Designing a nanobody against HypA

The starting design is a 121-residue nanobody: QVQLQESGGGLVQPGGSLRLSCAASGFTVRDATMSWVRQAPGEGREWVSTIRSYGDKTYYADSVEGRFTIARDNVKNTLYLLMDSLKSDDTAVYYCARIVFRPYGPDTIYWGQGTQVTVSS

Its target is the hydrogenase maturation factor HypA from the Terrabacteria group: MHEMALVRSIMEVVIEEAEAAGAAEVTAVHLEVGEGRDIVIDLFESLFQFLARGSVAENARVVISAVPYRVRCNRCGEEFHLDFKDRLSQTCLGCGADRDYTLISGNELCINKIEAIPRTW

Structure prediction before any mutation:
């Protein structure tokens, strides 16, 4: 299950950064996740908290901003949202080119910011 | 750009009450972990209270628990500290504060210029 491996990777970075910064508790982790990652977002927070038990991040909320899967046609330059589950959406809306495009967005998996309570002020 | 502006301080007798306000811009108070911190003359900063992002969980220093209440108004985007049963030991400059850690950017402490609270007979 690739969600577990991704959540573990994110959790490890969050804990490392929070401990290096002297945090007593991580309260929220803000992520950008591209639609092209094909992740079940609803499970992400509970998996994160499960893996983070006993750490400064065990009660952290995970706030996800979804990034749409968007492409640019290599033939005519038209930009459009691509539903990779729908074969009809794989054709350029402007010129009809089939599967000839470059990705603009939709593969993101990154930590935007971490909110915390520090040990000292 | 993030800005915090504290107000509502003043001179009050022991046993009196005050409400401090912290007007925020550049972010949504509802989605942020916010704290009150105070500094008495000649002393270091002392944490007072925290309200957690994405919920209503609140935390208080032992010295103020039962007397102070942290709250927020999401319509006005404002953090409050309701102070009751004030003592001379509560005399300080009060700051609202937020800390954000960014793995790929600068860690930031946001706080305003403070508001003076003076408790004297």
């Amino acid at each position: 299950m690739h969600e577990m491996a991704l959540v573990r990777s994110i959790m490890e970075v969050v804990i490392e950064e929070a401990e290096a910064a002297g945090a007593a508790e991580v309260t929220a982790v803000h992520l950008e996740v591209g639609e092209g990652r094909d992740i079940v977002i609803d499970l992400f927070e509970s998996l994160f908290q499960f893996l983070a038990r006993g750490s400064v991040a065990e009660n952290a909320r995970v706030v996800i901003s979804a990034v749409p899967y968007r492409v640019r046609c290599n033939r005519c330059g038209e930009e459009f949202h691509l539903d990779f589950k729908d074969r009809l959406s794989q054709t350029c809306l402007g010129c009809g080119a089939d599967r000839d495009y470059t990705l603009i967005s939709g593969n993101e998996l990154c930590i935007n910011k971490i909110e915390a309570i520090p040990r000292t002020w | 750009q993030v800005q915090l502006q504290e107000s509502g301080g003043g001179l009050v007798q022991p046993g009196g009450s005050l409400r401090l306000s912290c007007a925020a811009s550049g972010f949504t108070v509802r989605d942020a972990t916010m704290s009150w911190v105070r500094q008495a003359p000649g002393e270091g900063r002392e944490w007072v209270s925290t309200i957690r992002s994405y919920g209503d969980k609140t935390y208080y220093a032992d010295s103020v628990e039962g007397r102070f209440t942290i709250a927020r108004d999401n319509v006005k985007n404002t953090l409050y500290l309701l102070m009751d049963s004030l003592k001379s030991d509560d005399t300080a400059v009060y700051y609202c504060a937020r800390i954000v850690f960014r793995p790929y950017g600068p860690d930031t402490i946001y706080w305003g210029q403070g508001t003076q609270v003076t408790v004297s007979s």

The nanobody sits across strands of HypA, with CDR3 reaching a helix. CDR1 meets target T27 and E115, CDR2 lies near target E25 and R61, and framework residues help surround target W121. Numbering is sequential along each chain and follows no antibody scheme. Every structure and outcome here is computed, and binding has not been measured.

1. Problem: How does T33H, in CDR1, compare with the starting design? Solution: It ranks worse, so the start remains the current lead. Binder T33 hydrogen-bonds to target T27 and, through its backbone, to target E115. With histidine, the nanobody cannot be placed reliably. The ring may be too bulky for this spot against the strands.

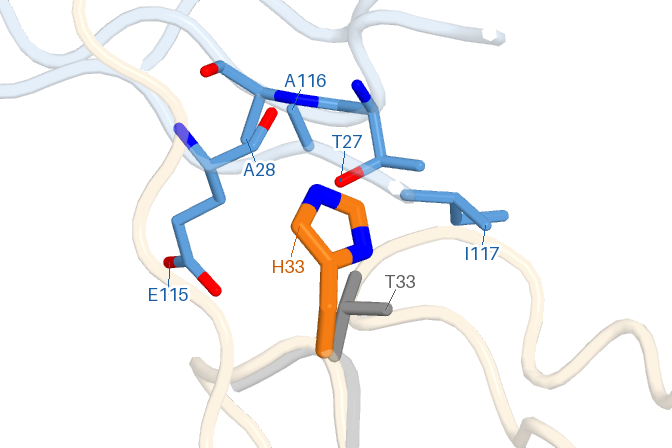
T33H laid onto the earlier pose, with the old side chain gray, the new one orange and target residues, including T27 and E115, blue. Here and below, any dashes link polar atoms that lie close in one sampled model; a bond that most other predictions lack is treated as absent in the text.

2. Problem: What does I99V do in CDR3? Solution: The variant ranks better and becomes the current lead. Valine keeps isoleucine's contacts with target P118 and W121 and adds a backbone-to-backbone hydrogen bond with target A116. Binder F101 also reaches target A23. A smaller side chain probably lets the loop settle closer to the strand.

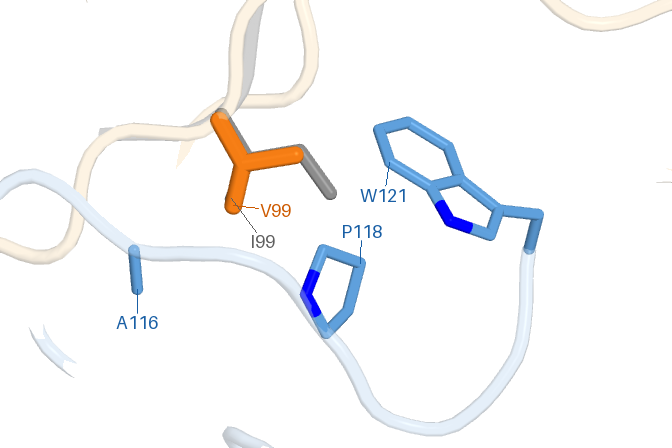
I99V beside target A116, P118 and W121.

3. Problem: What follows from lengthening a CDR3 acid with D107E? Solution: The predicted effect is negative. Aspartate only grazes target A21, and glutamate merely brushes A21 and P118. Binder F101 trades target A23 and A116 for E17, which binder P103 loses, suggesting that the longer chain disturbs its neighbours.

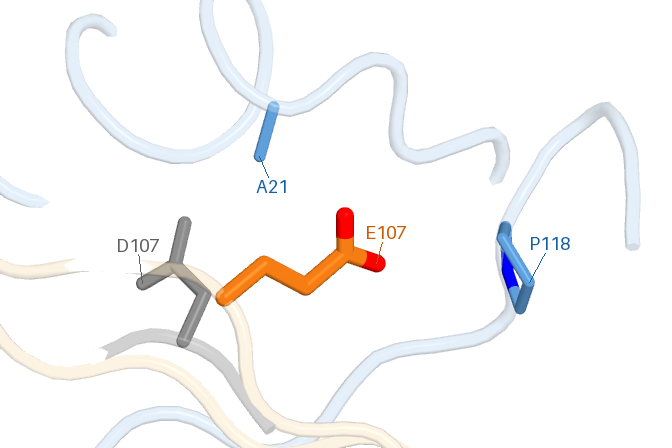
D107E near target A21 and P118.

4. Problem: How does S35K fare in CDR1? Solution: It ranks far worse. Serine rests against target W121, whereas the lysine variant has no dependable predicted placement. A long, charged chain probably fits poorly among the largely nonpolar residues around that tryptophan.

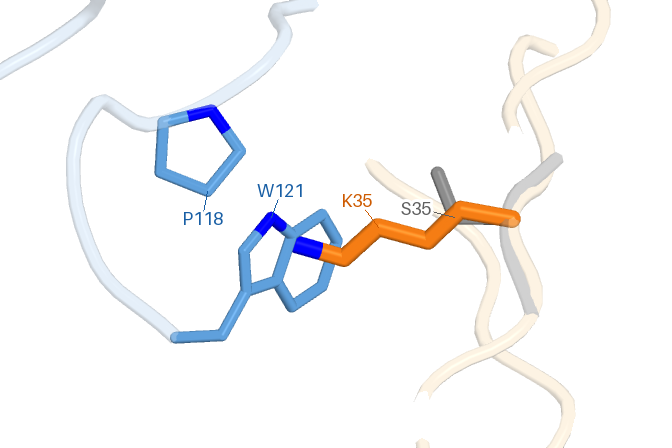
S35K laid onto the earlier pose, with target P118 and W121.

5. Problem: What happens with P103M in CDR3? Solution: The variant underperforms in silico. Proline touches target E17, I111 and I114, and methionine keeps the first two but loses I114. The rigid ring may hold a loop shape that a flexible chain cannot.

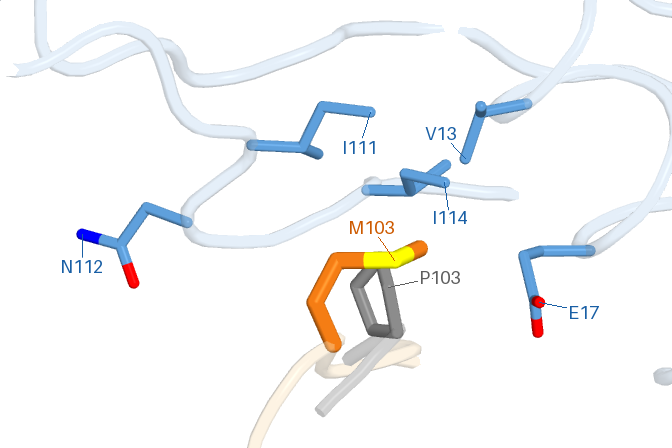
P103M with target E17, I111 and I114.

6. Problem: How does the similarly sized replacement T33V rank? Solution: Far worse. Valine keeps the packing against target T27 and I117 and the backbone bond to E115, and adds packing against E115 and A116. However, it has no hydroxyl to hydrogen-bond with T27. Binder R52 and F101 also lose packing against target N59 and A23, respectively. Extra nonpolar contact apparently cannot replace that polar bond.

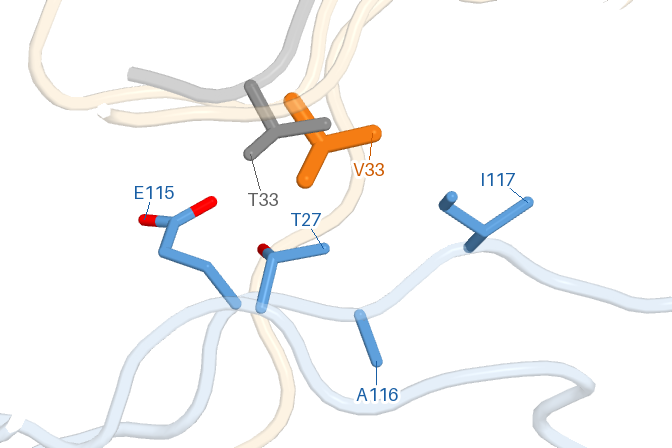
T33V among target T27, E115, A116 and I117.

7. Problem: What is the effect of F101R in CDR3? Solution: The predicted effect is strongly negative. Phenylalanine lies against target A21, A23 and A116 while its backbone pairs with target I114. Arginine leaves the complex too uncertain to read, plausibly because an alanine patch offers nothing to balance its charge.

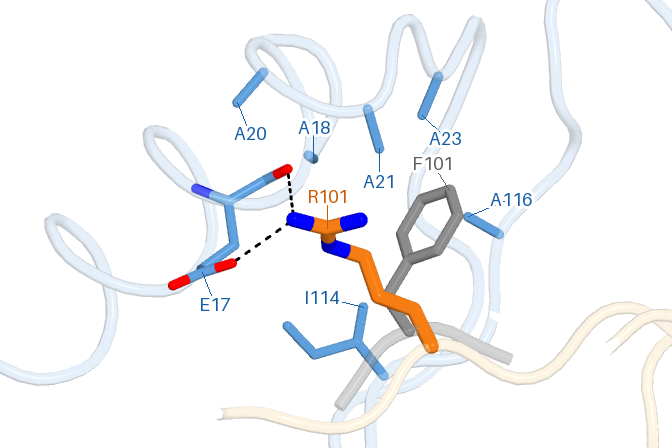
F101R with target A21, A23, I114 and A116.

8. Problem: Where does T33R place the design? Solution: It ranks far worse than the current lead. Threonine hydrogen-bonds to target T27 and nestles against T27 and I117, but arginine yields no trustworthy arrangement. Taken with histidine and valine, this suggests a need for both small size and a hydroxyl.

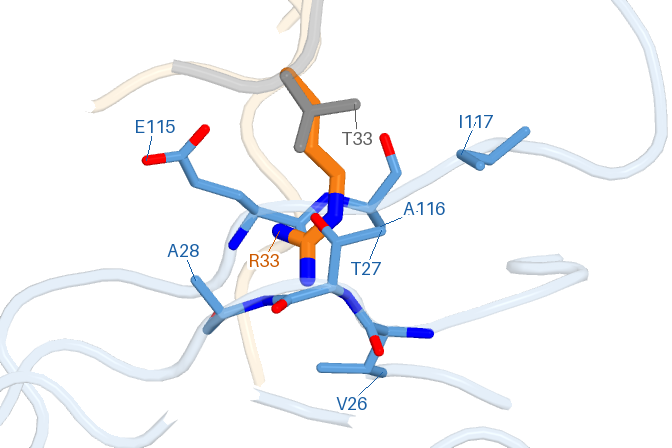
T33R laid onto the earlier pose, with target T27, E115 and I117.

9. Problem: What comes of trimming a CDR3 side chain with V99A? Solution: The variant outperforms the current lead in silico and replaces it. Alanine retains the backbone bond to target A116 and contact with P118, but gives up W121. Binder I109 now meets that tryptophan, and binder P103 reaches target V13. Removing bulk again seems to help the surrounding loop fit.

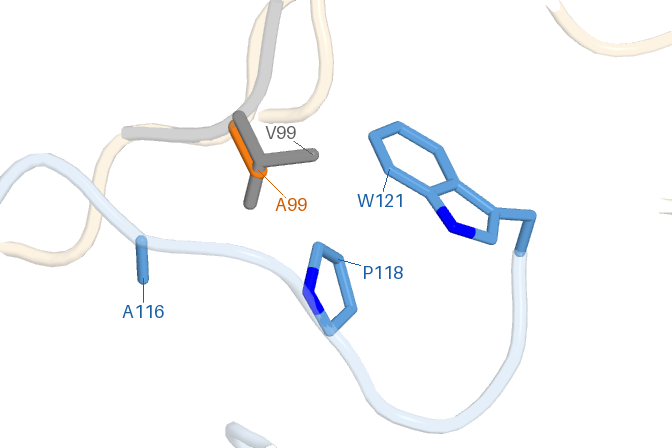
V99A beside target A116, P118 and W121.

10. Problem: How does adding a positive charge with P103R turn out? Solution: It ranks far worse. Arginine forms a salt bridge with target E17 but abandons proline's contacts with V13, I111 and I114. Binder R102 leaves target K113, while binder T33 gains packing against target T27. The ion pair appears a poor exchange for proline's nonpolar fit and rigidity.

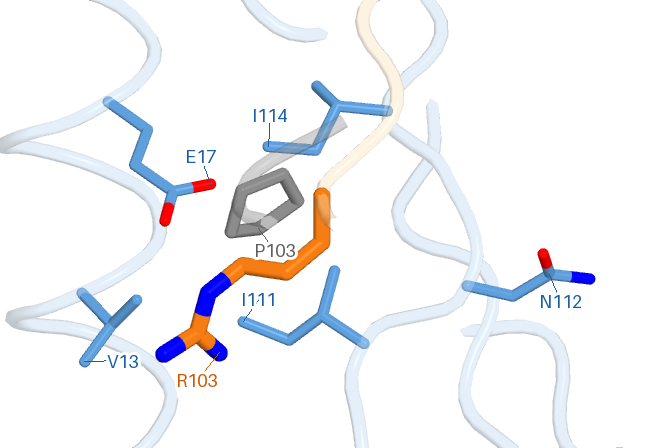
P103R with target V13, E17, I111 and I114.

11. Problem: What does Y54I do in CDR2? Solution: The ranking is about the same, and the current lead stays. Tyrosine spans target A28, H30, R61 and V63, while isoleucine touches only R61. The salt bridge from binder R98 to target E115 also disappears. The contacts do not explain why these losses cost so little.

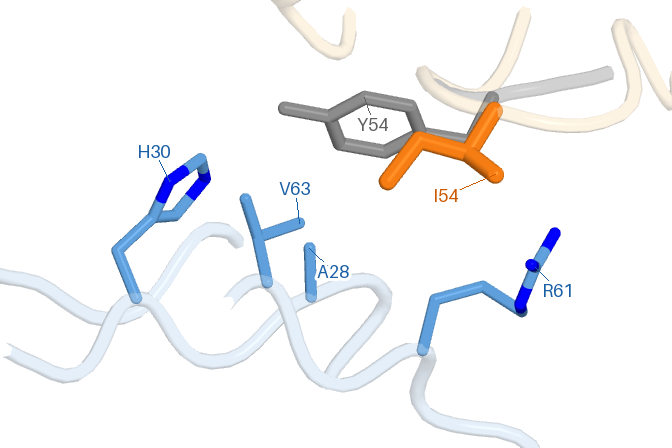
Y54I near target A28, H30, R61 and V63.

12. Problem: How does T33R fare now that the current lead carries A99? Solution: Again it ranks far worse. Threonine still hydrogen-bonds to target T27, and the arginine variant again cannot be positioned with confidence. The CDR3 change does not appear to relax the demands on this position.

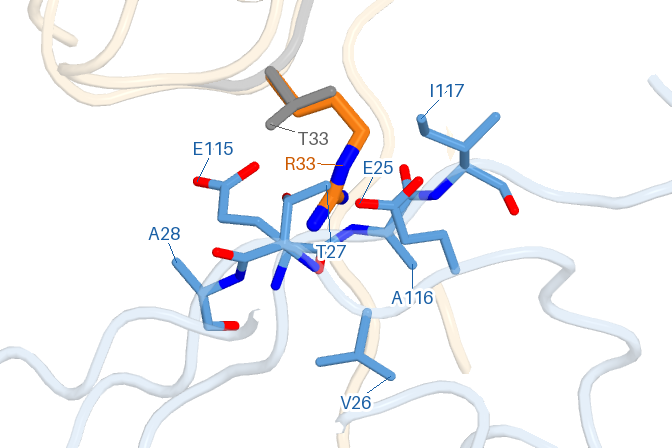
T33R overlaid on the earlier pose, near target E25, T27 and E115.

13. Problem: What results from Y104P in CDR3? Solution: The variant underperforms in silico. Tyrosine only skims target V13 and I111, and proline makes no lasting contact. Binder P103 loses target V13, binder R45 loses target W121, and binder R102 approaches the similarly charged target K113. A second consecutive proline may bend the loop unfavourably.

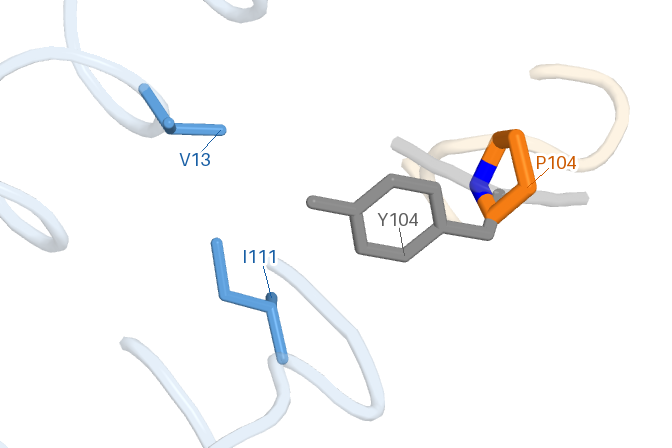
Y104P near target V13 and I111.

14. Problem: How does exchanging a ring for a branched chain, F101L, compare? Solution: The predicted effect is positive, and this variant becomes the current lead. Leucine keeps the backbone bond to target I114 and the contacts with A21 and A116. It loses target A23 but adds packing against E17, A18 and I114, while binder R102 comes away from target K113. Leucine probably fits better between helix and strand while staying nonpolar.

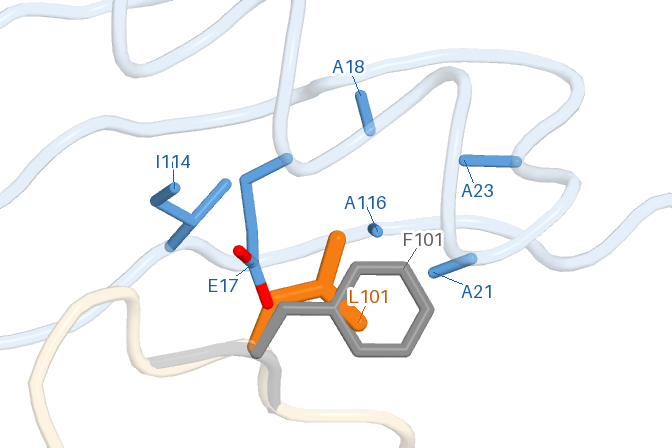
F101L among target E17, A18, A21, I114 and A116.

15. Problem: What does the small polar replacement Y54N bring? Solution: The predicted effect is roughly neutral, and tyrosine is kept. Like isoleucine, asparagine touches target R61 and forgoes A28, H30 and V63. Such different replacements faring alike suggests that the ring's wider reach contributes little.

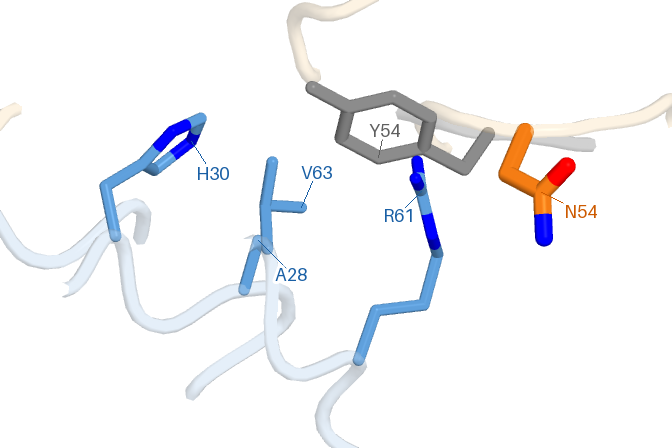
Y54N near target A28, H30, R61 and V63.

The best design is I99A+F101L relative to the start, with alanine reached by way of valine. It ranks far better than the starting design, and its interface is predicted with confidence.

Its sequence is: QVQLQESGGGLVQPGGSLRLSCAASGFTVRDATMSWVRQAPGEGREWVSTIRSYGDKTYYADSVEGRFTIARDNVKNTLYLLMDSLKSDDTAVYYCARAVLRPYGPDTIYWGQGTQVTVSS

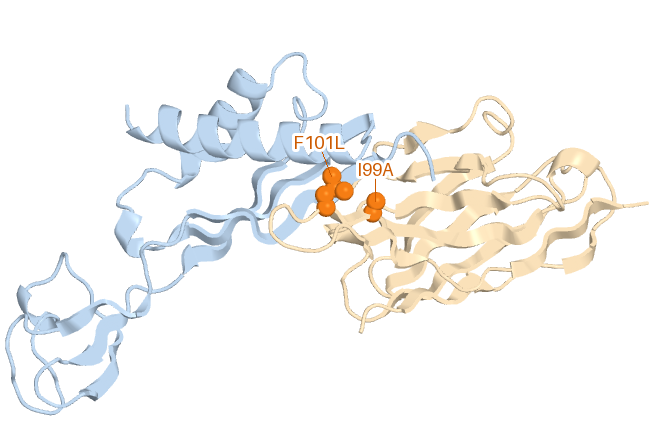
The final complex, with the target pale blue, the binder pale orange and the side chains changed by I99A+F101L as orange spheres.

Against HypA, the predictions favor a CDR3 whose backbone pairs with target I114 and A116. Its side chains do best with small alanine at binder position 99, nonpolar leucine at 101 between helix and strand, and proline at 103 against target V13, I111 and I114. In CDR1, they favor threonine at 33, hydrogen-bonded to target T27, and serine over lysine at 35, where framework residues enclose target W121. Binder R52 and Y59 bond to target E25 and binder R98 to target E115, though no variant changes these residues. Binder position 54 tolerates both replacements tried.

The predictions disfavor adding bulk or removing the hydroxyl at binder position 33, and placing long, positively charged side chains at 33, 35, 101 or 103, even where a salt bridge forms. They also disfavor proline at 104 and glutamate at 107, positions that hardly meet the target yet seem to influence how the rest of CDR3 sits.